Q: What is the target?

A: It is TusB, a small bacterial sulfur-relay protein involved in tRNA modification. The site is a largely hydrophobic helical face with neighbouring loops and strands.

Q: The target sequence is: MLHTLHRSPWLTDFAALLRLLSEGDELLLLQDGVTAAVDGNRYLESLRNAPIKVYALNEDLIARGLTGQISNDIILIDYTDFVRLTVKHPSQMAW

The starting binder, a 64-residue minibinder with two helices, is: MSALEQLRIYTEIFTKAIEKAIQELLEAPSGKKREEIVEELTKMIETFAKITKELLEEIKKEAQ

Folding the sequences together gives this model.
């Protein structure tokens, strides 16, 4: 399953997101959700312990002026990569 | 996040990815590379159509 975070992690049920993550799932940060990728963020520590890859849409980071502040653990992607991830997974869940 | 807002976001992203793929197809130098782009573009359109249908059904249920 591809999980997508659209809102800042403090505005969503992040604990529920973490409970639903299974091996083989992936998380994609977009819109305001890219703020979870900022280095030193407490939500980032929880994601590091999860058995999944985390991606962030670079265009949304640029729009928010965050590109220099992103953890090395986050994989930066463009629109084409976003679509490839959506194609890869049979289902999606928005947060 | 509502199904309508999700549809708006997915439409924006898929439109941009499709436009980029079409531009790459216009610039492709050989038949093999062109075939690869056409196959990827087909998958994008199929996935977009699937997601769009699912979100529209959710919107329709919410309106009832």

How are substitutions judged?

A: Each round is compared with the template, the best design so far. All structures and binding effects are predictions from modelled interfaces, not measurements.

Q: Would the I9S/M44F variant outcompete the starting design for TusB?

A: Yes, by a wide predicted margin, so it becomes the template. Binder I9 rests against target Q31, whereas serine hydrogen-bonds to both Q31 and H6. On the second helix, M44 touches only target V83, while phenylalanine also covers F82 and T86. Both seem to suit their surroundings, but the pose shifts too, and neither can take sole credit.

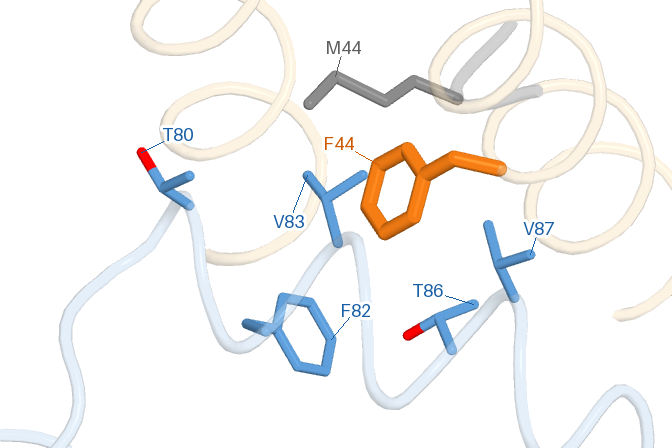
M44F is shown with the old side chain gray, the new one orange, and target residues including F82, V83 and T86 blue. In every panel, a dashed line is a polar contact in that particular model; a bond that most other predictions lack is treated as absent in the text.

Q: Should Y10F go forward into affinity maturation?

A: No, it is predicted to undermine binding severely. Y10, on the binder's first helix, hydrogen-bonds to target T4 and Q92 and lies against H6 and A94. Phenylalanine yields no reliable pose, suggesting that the hydroxyl matters beside these polar strand residues.

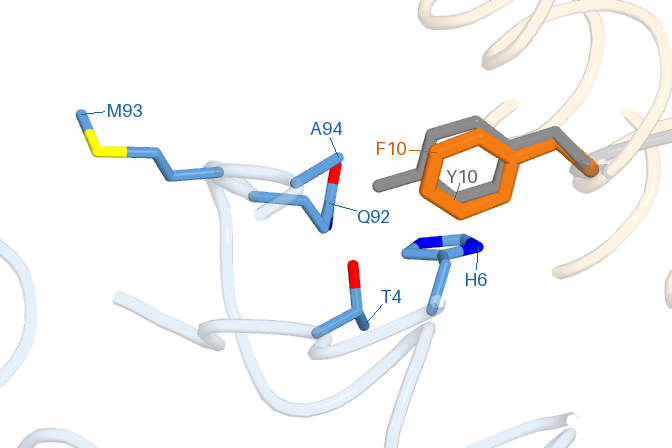
Y10F is shown with target T4, H6, Q92 and A94.

Q: Would T47I strengthen the binder's grip?

A: Yes, the modelled grip strengthens, and T47I joins the template. On the second helix, threonine touches target T86, while isoleucine reaches V87 as well. Binder F14 also gains contact with T86, although Y10 loses its bond to target Q92. A nonpolar side chain probably suits this patch better.

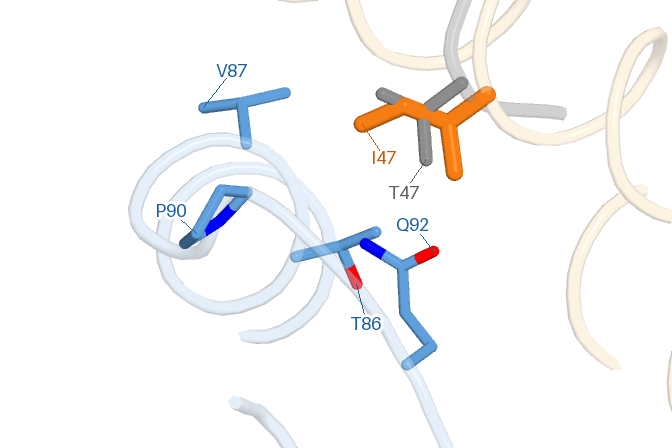
T47I is shown with target T86 and V87.

Q: Could Y10Q weaken the interaction?

A: Yes, it is expected to weaken it greatly. The template's tyrosine bonds to target T4 and leans on H6 and A94, but the variant has no dependable placement. Glutamine can form hydrogen bonds, so the ring's shape and reach may matter too.

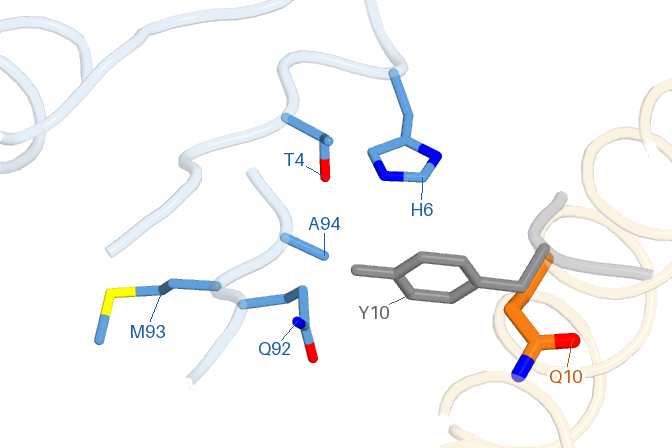
Y10Q is overlaid on the template's pose near target T4, H6 and A94.

Q: Describe how M1D/S9G binds compared with the template.

A: It is predicted to bind more weakly. At the binder's N-terminus, aspartate trades methionine's packing against target H6, R7 and W95 for a salt bridge to R7. Glycine bonds to target Q31 through its backbone but loses serine's hold on H6. Either loss could be responsible.

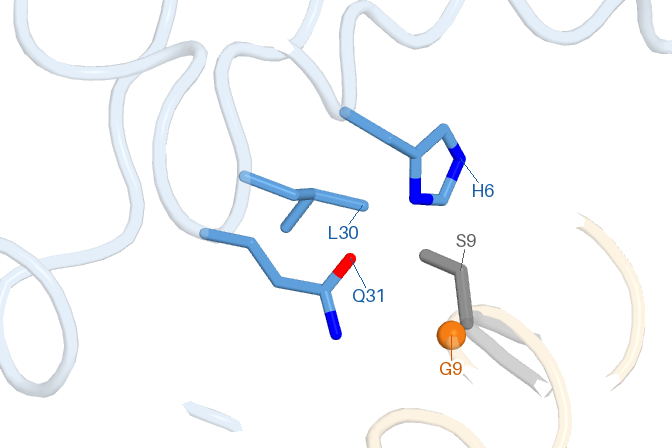
S9G is shown with target H6, L30 and Q31.

Q: How does A17W compare with the template in affinity?

A: Its predicted affinity falls far short. A17, on the first helix, sits against target Y79 and F82. Tryptophan gives no trustworthy pose, probably because there is no room for it there.

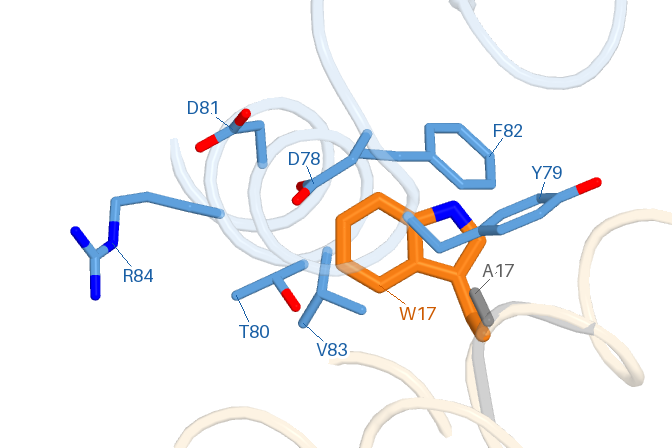
A17W is overlaid on the template's pose near target Y79, F82 and V83.

Q: Would A17M outcompete the template?

A: No, it is expected to lose heavily. Alanine's fit against target Y79 and F82 again gives way to an uncertain pose. Even a flexible hydrophobic side chain appears too large.

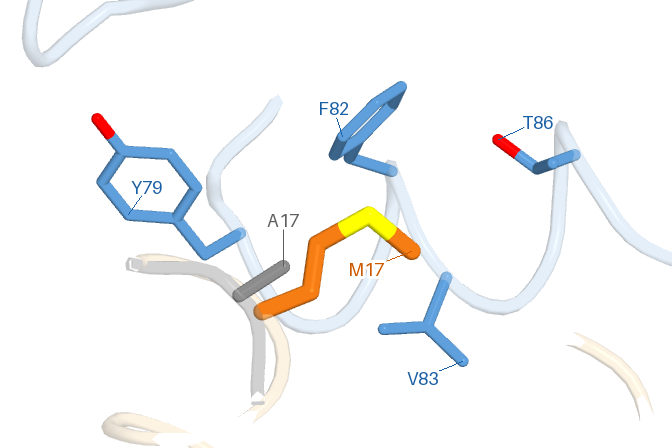
A17M is overlaid on the template's pose near target Y79, F82 and V83.

Q: Should E40W be carried forward?

A: No, computed binding drops sharply. E40, on the second helix, touches target V83 and R84 and forms a salt bridge with the arginine. Tryptophan keeps only the packing against R84, and its bulk apparently cannot replace the charge pair.

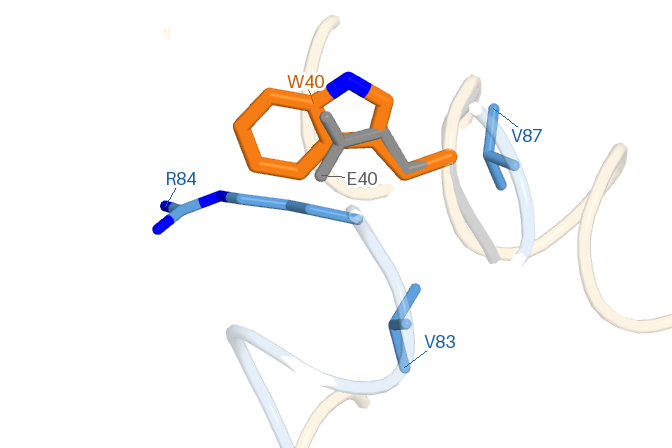
E40W is shown with target V83, R84 and V87.

Q: Would S9Q/Y10V tighten the hold on TusB?

A: No, the predicted hold is far weaker. The template's serine bonds to target H6 and Q31, and its tyrosine to T4, while the variant cannot be placed reliably. That fits the earlier sensitivity of Y10, though glutamine may contribute.

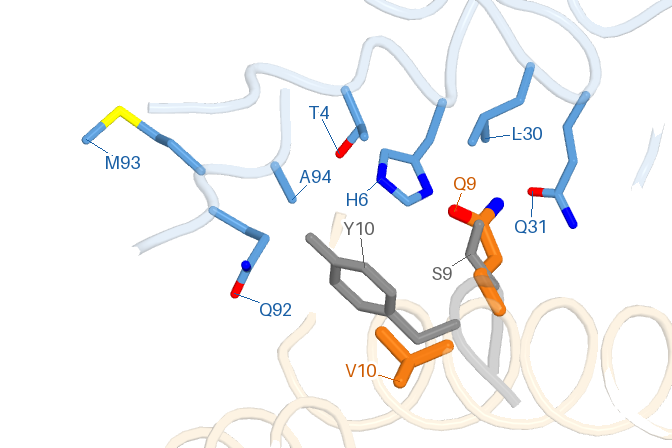
S9Q/Y10V is overlaid on the template's pose near target T4, H6, Q31 and A94.

Q: Could E5P/F44Y weaken binding?

A: Yes, the prediction is a large loss, with no settled pose. Binder E5 has no lasting target contact, but proline could disturb the first helix. Tyrosine adds a hydroxyl where F44 meets target F82, V83 and T86, which could be costly to bury. The two effects cannot be separated.

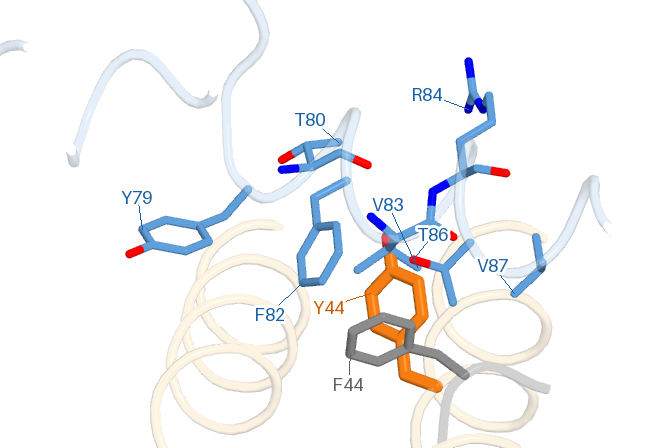
F44Y is overlaid on the template's pose near target F82, V83 and T86.

Q: Describe how Y10R/I13K binds relative to the template.

A: It is modelled to bind far more weakly, without a credible pose. Besides removing the tyrosine, it replaces binder I13, which nestles against target L30, Q31 and F82. Two positive charges probably sit poorly where a ring and a hydrocarbon pack, though neither is tested alone.

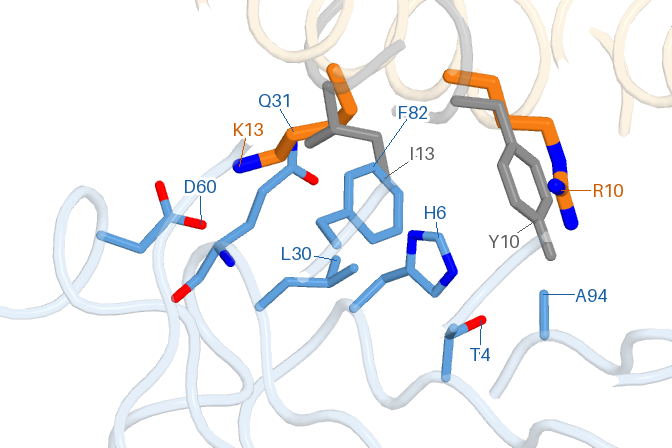
Y10R/I13K is overlaid on the template's pose near target H6, L30, Q31 and F82.

Q: Where does F44R stand against the template in affinity?

A: Far below it, by prediction. Phenylalanine covers target F82, V83 and T86, whereas arginine leaves the pose unresolved. This mostly nonpolar patch presumably offers little to compensate for burying a charge.

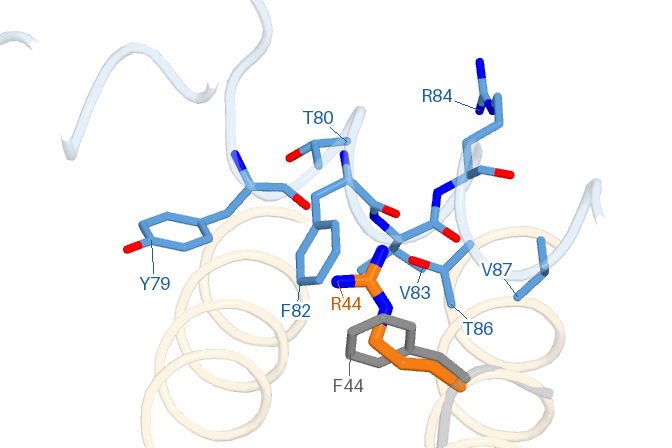
F44R is overlaid on the template's pose near target F82, V83 and T86.

Q: Would E24N/E40K outcompete the template?

A: No, it is predicted to lose by a long way. E24, on the first helix, hydrogen-bonds to target T80, while asparagine makes no stable contact. Lysine gives up the salt bridge to target R84 and bonds to target T67 in a different pose. Repulsion from R84 may contribute to that move.

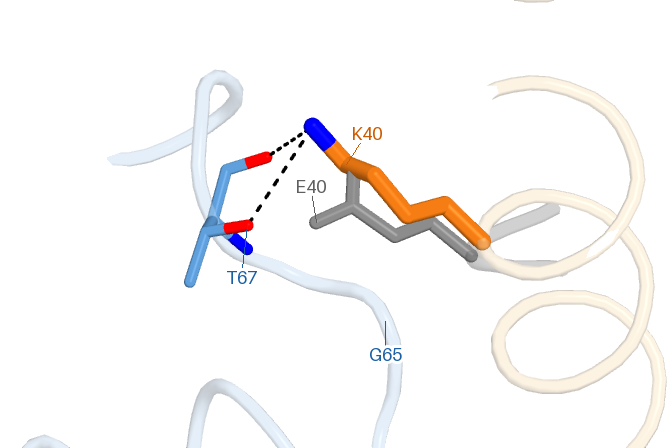
E40K is shown near target G65 and T67, with the old binder overlaid on the new pose.

Q: Should S9T go into affinity maturation?

A: No, it is expected to undermine binding badly. Threonine keeps serine's bond to target Q31 but loses H6, and neighbouring binder Y10 loses target T4 and H6. The extra methyl group may crowd this corner, and new contacts along the target helix do not seem to compensate.

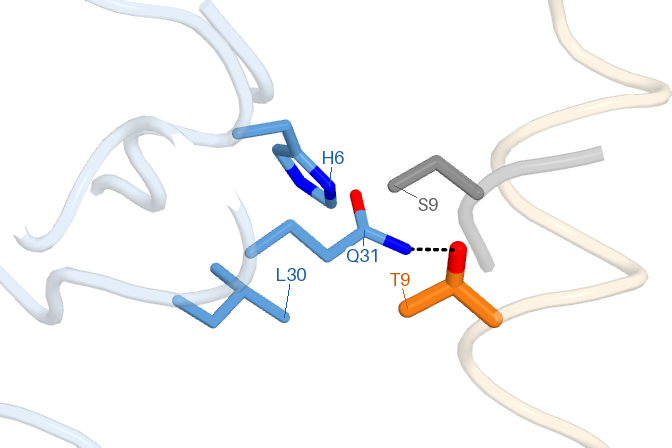
S9T is shown with target H6, L30 and Q31.

Q: Would A17G strengthen the grip?

A: Yes, predicted binding improves, and A17G enters the template. Alanine presses on target Y79 and F82, while glycine only grazes Y79 and V83. Binder Y10 regains its bond to target Q92, and binder K20 meets target T80. Glycine usually destabilizes a helix, but here it may let the surfaces settle closer.

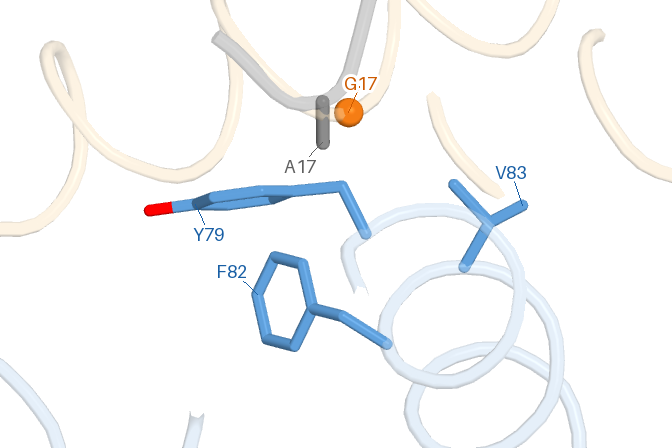
A17G is shown with target Y79, F82 and V83.

Q: Could I22V weaken the interaction?

A: That is unlikely, as computed binding stays similar, and the template keeps I22. Neither side chain at this first-helix position makes lasting contact with TusB. Binder Y10 does lose its bonds to target T4 and Q92, so the contacts do not explain the even result.

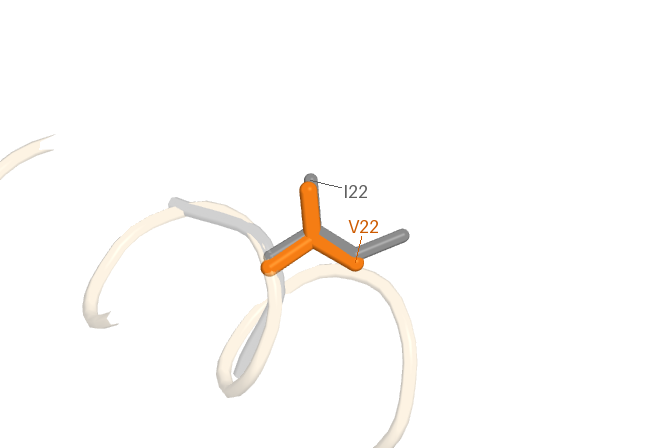
I22V is shown with no target residue close enough to draw.

Q: Describe how F14L/K16W binds compared with the template.

A: It is expected to bind much more weakly, and no reliable pose emerges. On the first helix, F14 lies against target F82 and T86, while K16 forms a salt bridge with target E59 and touches Y79. Reduced packing, the lost charge or tryptophan's bulk could each be responsible.

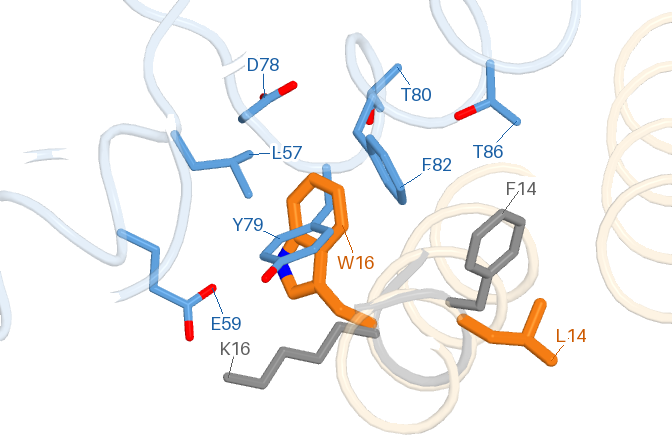
F14L/K16W is overlaid on the template's pose near target E59, Y79, F82 and T86.

Q: How does the affinity of M1H compare?

A: It falls far short of the template in the prediction. Methionine lies across target H6, R7 and W95, whereas histidine finds no steady partner. Binder Q6 also loses target A94. A flexible, nonpolar side chain seems to fit this spot better.

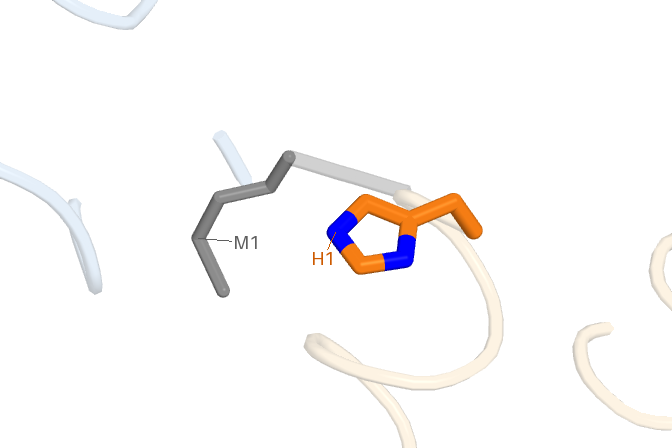
M1H is shown with the old binder overlaid on the new pose and no target residue close enough to draw.

Q: Would F44V outcompete the template?

A: No, it is predicted to lose heavily. Valine keeps target V83 but not F82 or T86, and binder E40 loses its packing against target V83 and R84. Hydrophobicity alone appears insufficient without the ring's reach.

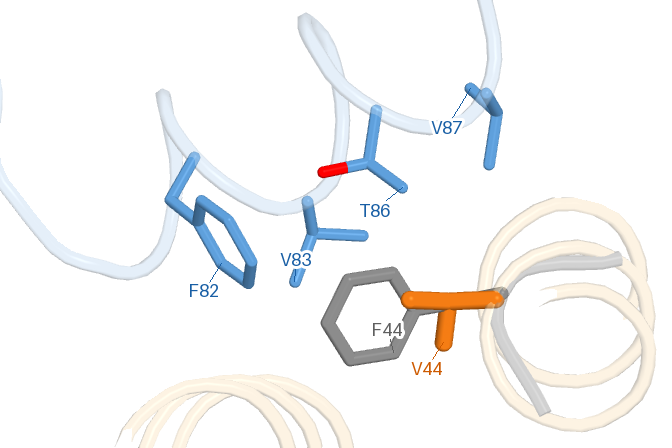
F44V is shown with target F82, V83, T86 and V87.

Q: Which design comes out best?

A: The one carrying I9S/A17G/M44F/T47I. It is predicted to bind far better than the start, with a confidently modelled interface. Its sequence is: MSALEQLRSYTEIFTKGIEKAIQELLEAPSGKKREEIVEELTKFIEIFAKITKELLEEIKKEAQ

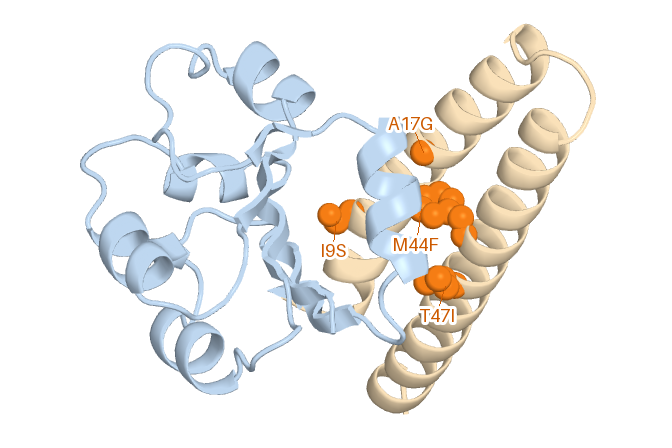
The final complex is shown with the target pale blue, the binder pale orange and the I9S/A17G/M44F/T47I substitutions as orange spheres.

Q: What does TusB want from a binder?

A: The predictions favor nonpolar cover over target F82, V83 and T86, with phenylalanine at binder position 44 and isoleucine at 47. Binder I13 and F14 extend that cover, though neither is varied alone. Position 17, facing target Y79, does best with glycine.

Around target H6, they favor a small hydrogen-bonding serine at binder position 9, tyrosine with both ring and hydroxyl at 10, and methionine at 1. At the edges, they favor binder E40 paired with target R84. The links from binder K16 to target E59 and from binder E24 to target T80 may also help, but that evidence comes from double substitutions.

They argue against bulk at binder position 17, even an added methyl on S9, a charged or small side chain at 44, and giving up M1, Y10 or the negative charge at 40.